User: The target is the bacterial addiction module toxin RelE: MHILTIILVRMTDKRFHLIYDTEFVVQMRSIERKYHSLIRETIEQQLVLEPDVETHNRKQLVRATTFGARWELRFDANNEFRLFYSIYPEKAEVHILAIGIKVRERLYIGGKEVKL

The starting design is a 79-residue minibinder: MLSLKEYMKIYEKAKKKRDKEPEGSGRFEALYKTMMKTFDKFFKEAKRMLKEGEKVSEEDIENLIEMIKFLYPSFLDNL

Computed backbone of the complex, before any changes:
Amino acid sequence: MHILTIILVRMTDKRFHLIYDTEFVVQMRSIERKYHSLIRETIEQQLVLEPDVETHNRKQLVRATTFGARWELRFDANNEFRLFYSIYPEKAEVHILAIGIKVRERLYIGGKEVKL
Amino acid sequence: MLSLKEYMKIYEKAKKKRDKEPEGSGRFEALYKTMMKTFDKFFKEAKRMLKEGEKVSEEDIENLIEMIKFLYPSFLDNL
């Protein structure tokens, strides 16, 4: 099987729709606007294809969060962003549930410290 | 319907314009979406060509890989 065929099949089989929860949109308001483009681009770059494959940036959570997330996307800029999502393979959907930032080992979502 | 090379020209033009925009600006984001939409059309056309037995050139394959590396940087790490 040629490399082109492998690429086309895998991209077709792993393509997901991104569904943004309303709480994510609200939580983005607590993050400086200069980071909004980075956050949205990273979500598209990392989660449209193979969101269910662990990488350095994508990790499955041991337990679901109280807001229902089973996965975490870490993207390291100076601000240590954490994106929380869940995957529904039957619908080919990724639900973007929450966005947070780690400051000195503490996670903040919507400006409030959260313990996972 | 455009050819793969025509889609690549559109993608490259959008990327050049985007490189000149301030990060986080409305234009910067709109041009990224243009690149994504153009890639989707390229991808669909390449898939159609493969299904119907049409040959995809080495240049077109290199262009596909270049776009994937930019838009989905971790995808090719697992191949």
């Amino acid at each position: 099987m040629h490399i082109l065929t492998i690429i086309l099949v895998r991209m077709t089989d792993k393509r997901f729709h991104l569904i943004y929860d309303t709480e994510f949109v609200v939580q983005m308001r607590s993050i400086e606007r200069k980071y909004h483009s980075l956050i949205r681009e990273t979500i598209e770059q990392q989660l449209v294809l193979e969101p269910d494959v662990e990488t350095h940036n994508r990790k499955q959570l041991v337990r679901a969060t109280t807001f229902g997330a089973r996965w975490e996307l870490r993207f390291d800029a100076n601000n240590e962003f954490r994106l929380f999502y869940s995957i529904y393979p039957e619908k080919a959907e990724v639900h973007i549930l929450a966005i947070g930032i780690k400051v000195r080992e503490r996670l903040y979502i919507g400006g409030k410290e959260v313990k996972l | 319907m455009l050819s793969l090379k025509e889609y690549m020209k559109i993608y490259e033009k959008a990327k050049k314009k985007r490189d000149k925009e301030p990060e986080g600006s409305g234009r910067f984001e709109a041009l990224y979406k243009t690149m994504m939409k153009t890639f989707d059309k390229f991808f669909k056309e390449a898939k159609r060509m493969l299904k119907e037995g049409e040959k995809v050139s080495e240049e077109d394959i290199e262009n596909l890989i270049e776009m994937i590396k930019f838009l989905y940087p971790s995808f090719l790490d697992n191949l």

Where does it sit?

Model: The binder's second and third helices and its tail cover a largely hydrophobic target helix carrying L4, I7, L8 and M11, and also reach the target's E41, Q45, L49 and E50. Structures and binding changes here come from a prediction model and its score, not from experiments. Each trial swaps binder residues in the reference, the best design so far.

User: What happens with V56Y, I65Q and N78E?

Model: They are predicted to diminish binding sharply. In the reference, loop residue V56 rests on target L4, I65 in the third helix grazes target I7, and the tail's N78 hydrogen-bonds through its backbone to target R10. Added bulk or polarity may disturb the hydrophobic face, but the variant has no reliable pose to check.

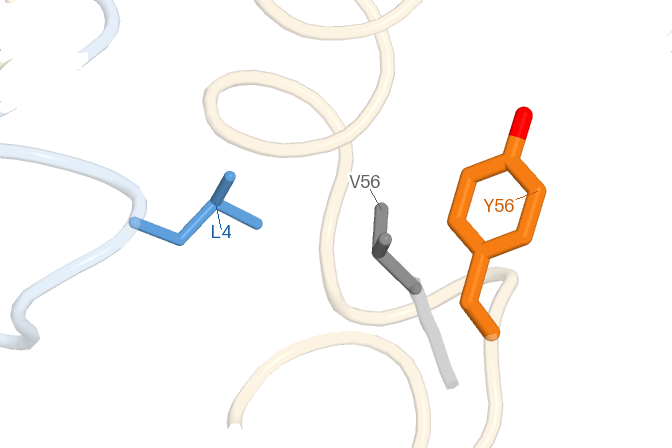
V56Y near target L4, overlaid on the reference pose, with the old side chain gray, the new one orange and target residues blue. Here and below, any dashes link polar atoms that lie close in one sampled model; some don't hold up in repeat predictions, and the text doesn't count them.

User: And F43M alone?

Model: The score is essentially unchanged, so the starting design stays. Methionine lies against target L8 and M11 from the second helix, as phenylalanine does, while binder Y72 loses target V48. An aromatic ring seems unnecessary at 43.

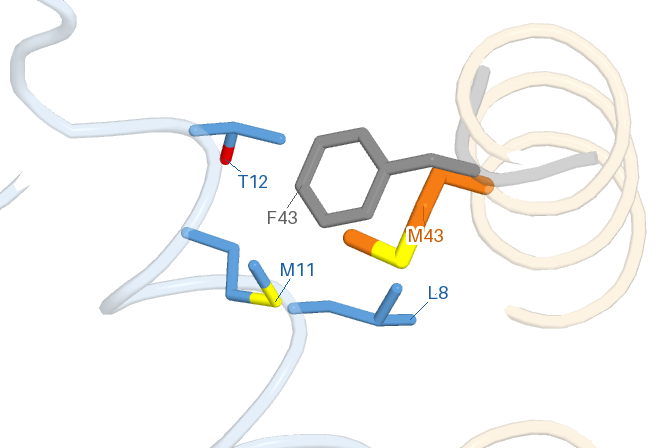
F43M with target L8, M11 and T12.

User: How about D40E, A46I and P73A?

Model: That variant is far inferior by the score. On the second helix, D40 forms a salt bridge with target R15 and A46 just brushes target L8, while P73 in the tail meets target Q45. The swaps lengthen an acid, enlarge a small residue and loosen the backbone, but with the pose uncertain, none can be singled out.

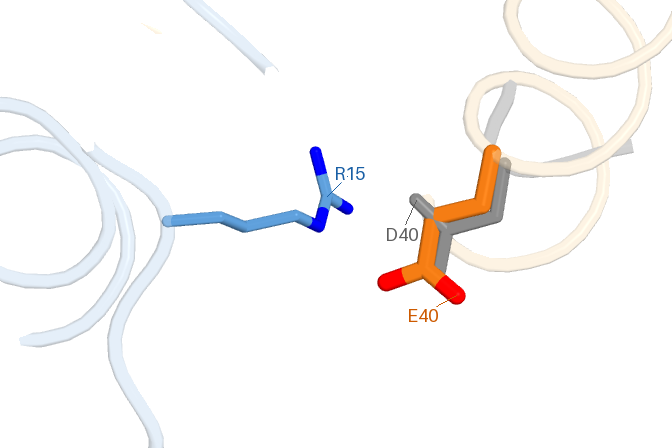
D40E near target R15, overlaid on the reference pose.

User: What do F75Y and N78D do in the tail?

Model: They are predicted to diminish binding, and the variant cannot be placed with confidence. Binder F75 nestles among target R10, M11, L49 and E50, where an extra hydroxyl may be awkward to bury. Aspartate could in principle keep the backbone bond from 78 to target R10, though it adds a charge.

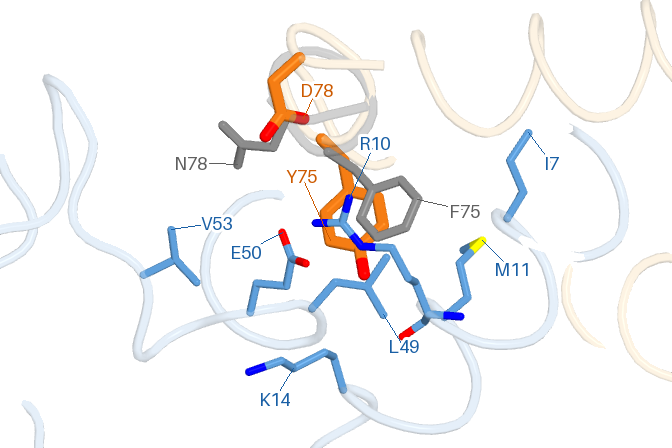
F75Y and N78D overlaid on the reference pose, near target I7, R10, M11, K14, L49, E50 and V53.

User: Suppose F75Y is paired with L79Y.

Model: The pair is far inferior by the score, with no dependable pose. The binder's terminal L79 lies on target I3, I6, I7 and R10, so both swaps bring hydroxyls to largely nonpolar contacts. That could be costly, although neither is tested alone.

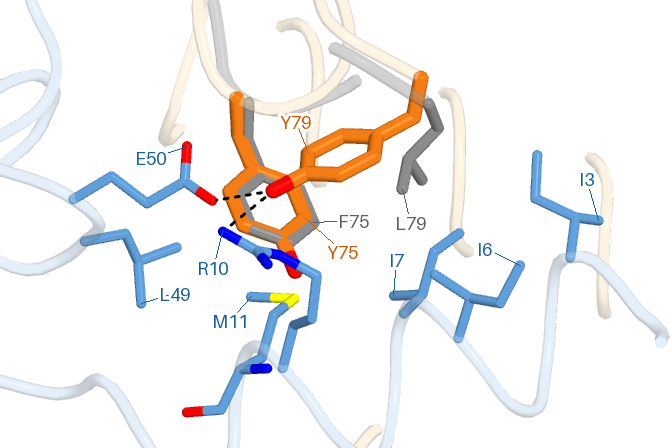
F75Y and L79Y with target I3, I6, I7, R10, M11, L49 and E50.

User: What about I61T and Y72L?

Model: This design is superior by the score and becomes the reference. T61, in the third helix, keeps isoleucine's contact with target L4. In the tail, Y72 touches target M11, Q45, V48 and L49, whereas the smaller L72 sits on L49 and E50.

The binder shifts: its F28 now meets target H56, and its E29 hydrogen-bonds to target H56 and N57. Binder R18 and Y32 leave target E41, and binder E29 leaves target S37. The smaller side chain at 72 may permit this reseating, but the credit belongs to the pair.

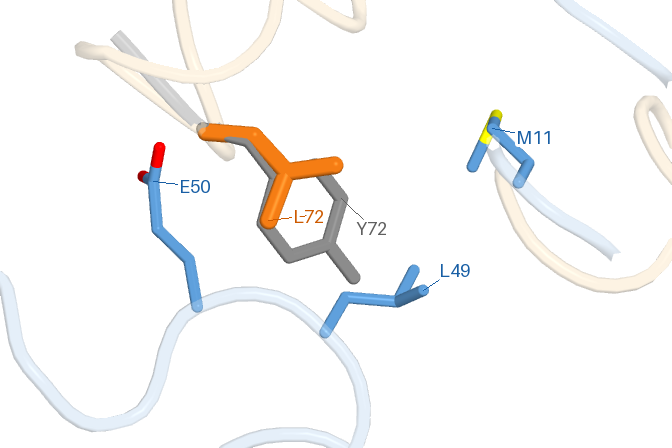
Y72L with target M11, L49 and E50, the old binder overlaid on the new pose.

User: From there, what do I65L and N78E give?

Model: Predicted binding is greatly diminished. Binder L65 lies on target I7 as isoleucine does, and E78, like asparagine, only skims target R10, with no salt bridge. These similar contacts leave the drop unexplained.

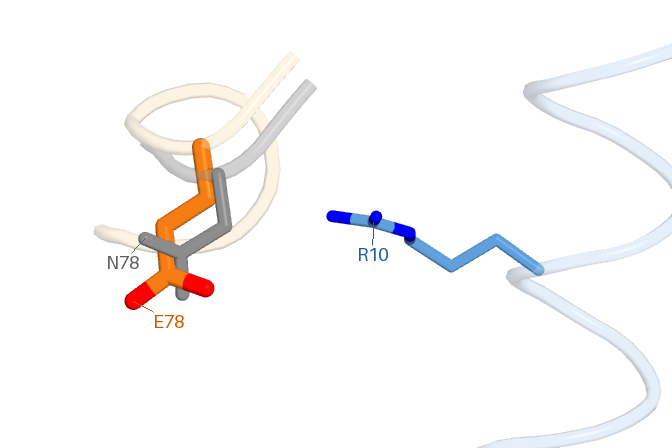
N78E with target R10.

User: And K37R, F43H and L79F?

Model: By the score they are inferior, and the binder docks differently. K37, in the second helix, has a salt bridge to target E41, but arginine finds no lasting partner. Binder 43 leaves target L8 and M11, its histidine hydrogen-bonding to T22 and touching E23. Binder 79 moves from target I6 and R10 to L8, V9, R10, Y20 and R40. New contacts need not make up for the old arrangement.

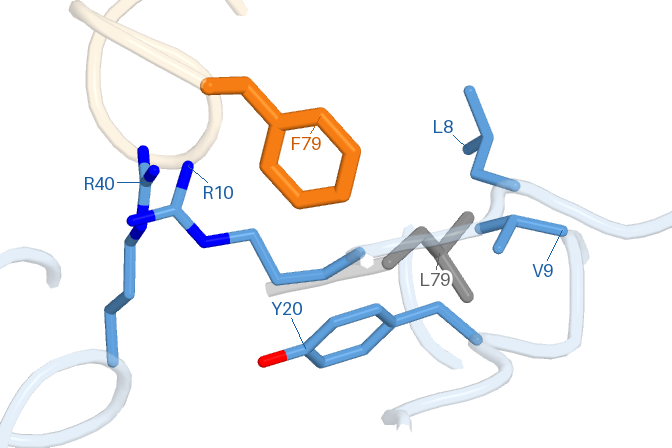
L79F with target L8, V9, R10, Y20 and R40, the old binder overlaid on the new pose.

User: How do E23K, L50S and L79K fare?

Model: They are far inferior by the score, and no clear pose emerges. Binder loop residue E23 touches target H56, L50 in the second helix covers target T5 and L8, and L79 meets target I6 and R10. Losing both leucines plausibly costs hydrophobic packing, and lysine at 79 may repel that arginine.

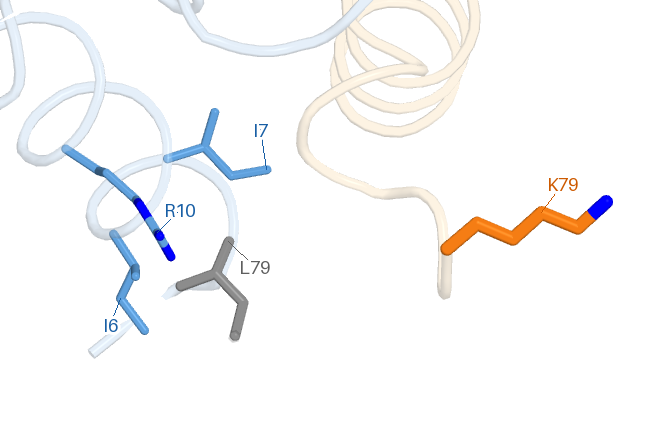
L79K near target I6, I7 and R10, overlaid on the reference pose.

User: What of K33F with S74G?

Model: Together they are predicted to diminish binding severely, leaving the pose unresolved. From the second helix, K33 touches target L38, forms a salt bridge with E41 and hydrogen-bonds to Q45. In the tail, S74 bonds through its backbone to target E50. One swap removes polar links and the other adds flexibility, and this trial cannot separate them.

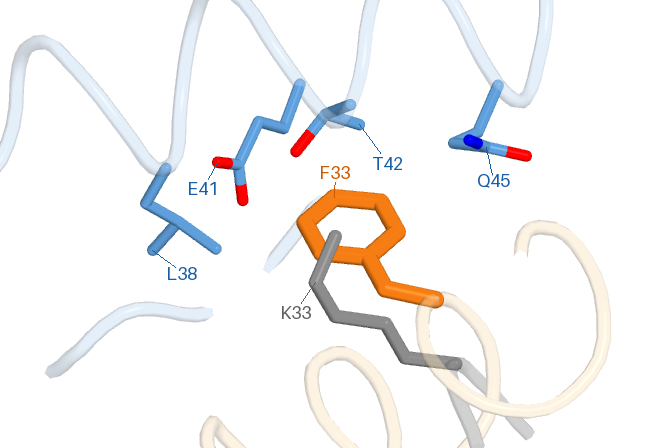
K33F with target L38, E41, T42 and Q45.

User: And F28M with E29Q?

Model: The result is far inferior by the score, without a trustworthy pose. Early in the second helix, F28 leans on target H56, while E29 hydrogen-bonds to target H56 and N57 and touches target N79. The swaps look mild, but the ring, the charge or both may matter here.

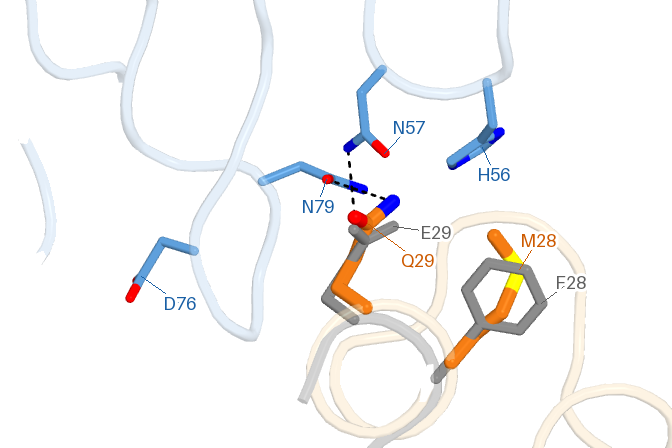
E29Q and F28M with target H56, N57, D76 and N79.

User: What happens with E23W and P73N?

Model: Binding is predicted to diminish steeply. Binder E23 borders target H56, and P73 now rests on target V53. Tryptophan might crowd the first site, and asparagine gives up proline's rigidity at the second, but the pose is too uncertain to tell.

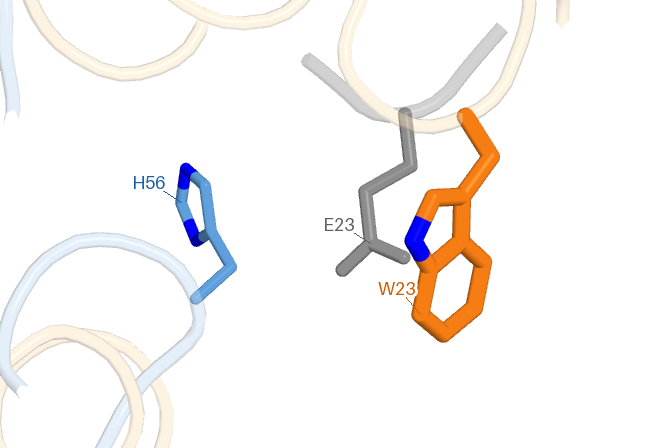
E23W near target H56, overlaid on the reference pose.

User: How about E23D and E29N?

Model: They too are far inferior by the score, with no firm placement. Both binder glutamates reach target H56, and E29 also bonds to target N57. The replacements are shorter and may fall short of these partners, and asparagine also lacks the charge.

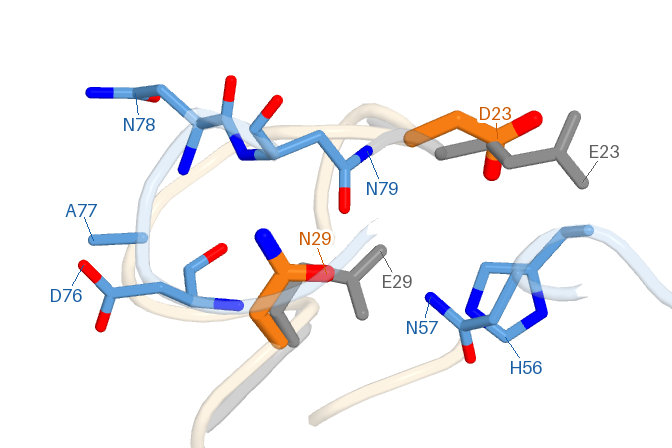
E29N and E23D overlaid on the reference pose, near target H56, N57, D76, A77, N78 and N79.

User: What do E23S and F75W do?

Model: They are predicted to diminish binding, and the pose shifts. Binder 23 trades target H56 for a backbone hydrogen bond to target S37. Binder W75 keeps phenylalanine's partners, target R10, M11 and E50, and adds I7. Binder F28, Y32 and D40 pick up target E41, E44 and R15 respectively, but F28 and E29 let go of the target's H56 loop, which may outweigh those gains.

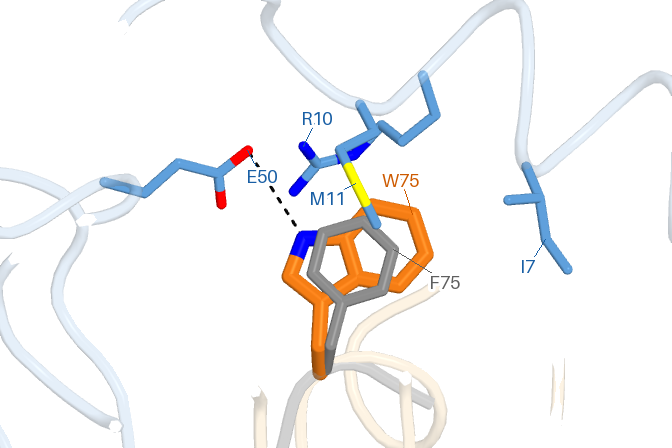
F75W with target I7, R10, M11 and E50, the old binder overlaid on the new pose.

User: And F28E, E29W and F43L?

Model: This variant is far inferior by the score. Binder E28 loses the ring's contact with target H56, W29 merely grazes target T42 instead of bonding to H56 and N57, and L43 keeps target M11 but not L8. Binder Y32, K33 and M36 also lose target H56, E41 and Q46 respectively. Binder I68 and F75 gain target I7, apparently too little to offset a loosened second helix.

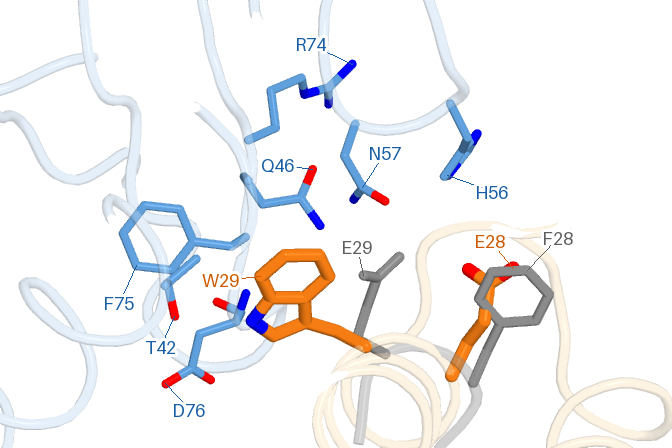
E29W and F28E with target T42, Q46, H56, N57, R74, F75 and D76.

User: What about K33F, F43P and K47R?

Model: These second-helix swaps are predicted to boost binding, and all enter the reference. F33 gives up lysine's polar links but packs against target L38 and E41. P43 retains target M11 and releases L8. Where K47 hardly reaches target L8 and T12, R47 lies along L8 and hydrogen-bonds to its backbone and to T12.

Binder E29 gains target D76 and binder A46 gains target L8, while binder Y32, L50 and I68 lose target H56, L8 and M11 respectively. Arginine's reach may help, but no swap is isolated, and proline usually strains a helix.

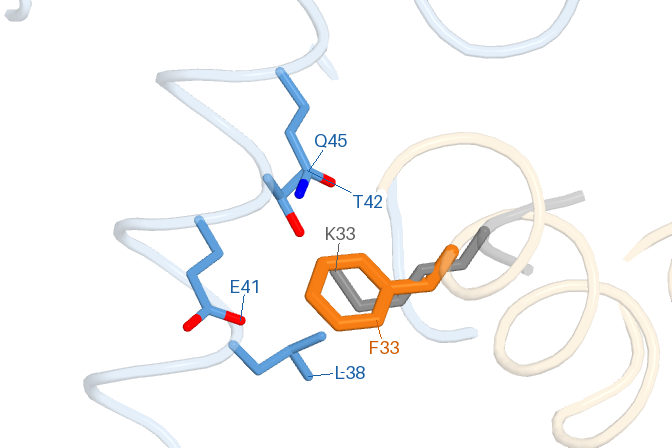
K33F with target L38, E41, T42 and Q45.

User: What does M36F do alone?

Model: It is superior by the score and is carried forward. Both side chains lie on target Q45 and Q46 from the middle of the second helix, but a flat, rigid ring may cover the glutamines better. Binder Y32 regains target H56 and binder L79 gains contact with target R10, while binder E29 loses its bond to target N57 and binder A46 leaves target L8.

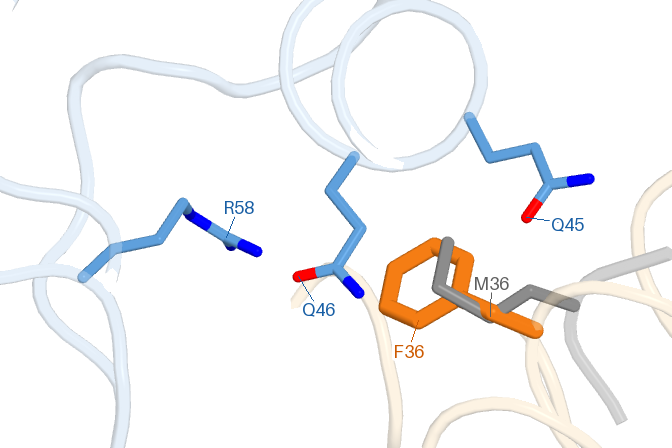
M36F with target Q45, Q46 and R58.

User: And S74G alone?

Model: It is predicted to diminish binding drastically, with no credible pose. Glycine could still make binder S74's backbone bond to target E50, so the likelier cause is a floppier tail. This swap may also explain the earlier loss when it is paired with K33F.

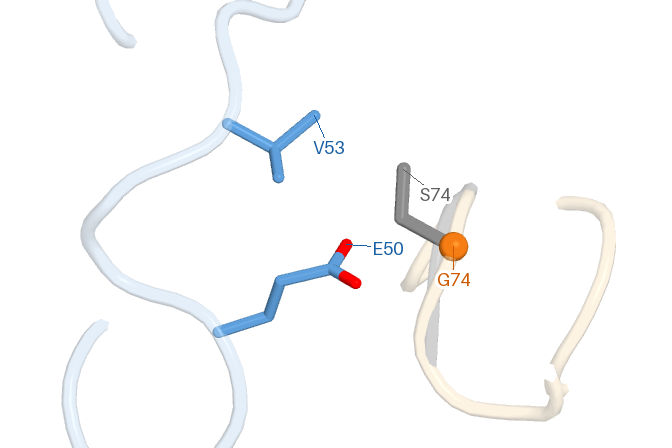
S74G near target E50 and V53, overlaid on the reference pose.

User: Which design is best overall?

Model: The one carrying K33F, M36F, F43P, K47R, I61T and Y72L. It is far superior to the start by the score, and its predicted interface is confident: MLSLKEYMKIYEKAKKKRDKEPEGSGRFEALYFTMFKTFDKFPKEARRMLKEGEKVSEEDTENLIEMIKFLLPSFLDNL

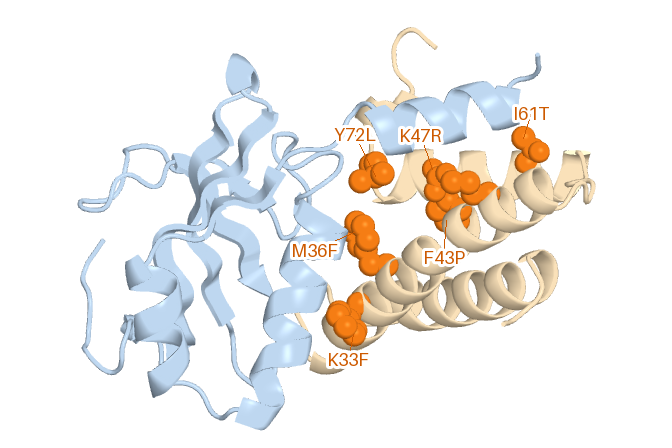
The final complex, with the target pale blue, the binder pale orange and side chains that differ from the start as orange spheres.

User: What does this target want from a binder?

Model: The predictions favor mostly nonpolar cover for the target's first helix: binder L50, V56 and T61 on L4, I65 and L76 on I7, F39 and P43 on M11, and L79 on I3, I6 and R10. Binder R47 adds a long hydrogen-bond donor at target L8 and T12.

They favor aromatic rings along the binder's second helix, with F28 and Y32 on target H56, F33 on L38, and F36 on Q45 and Q46, the only gain traced to a single swap. A glutamate at binder 29 supplies a hydrogen bond to target H56.

In the tail, they favor L72 on target L49 and E50, P73 on V53 and T55, and F75 among R10, M11 and L49. The backbones of binder S74 and F75 bond to target E50, and those of F75 and D77 to target R10.

The clearest thing to avoid is glycine at binder 74. The predictions also disfavor variants that enlarge F75 or L79, put a charge at 78 or 79, or replace E23, F28, E29 or P73, though those swaps all come in combinations and their individual costs remain uncertain.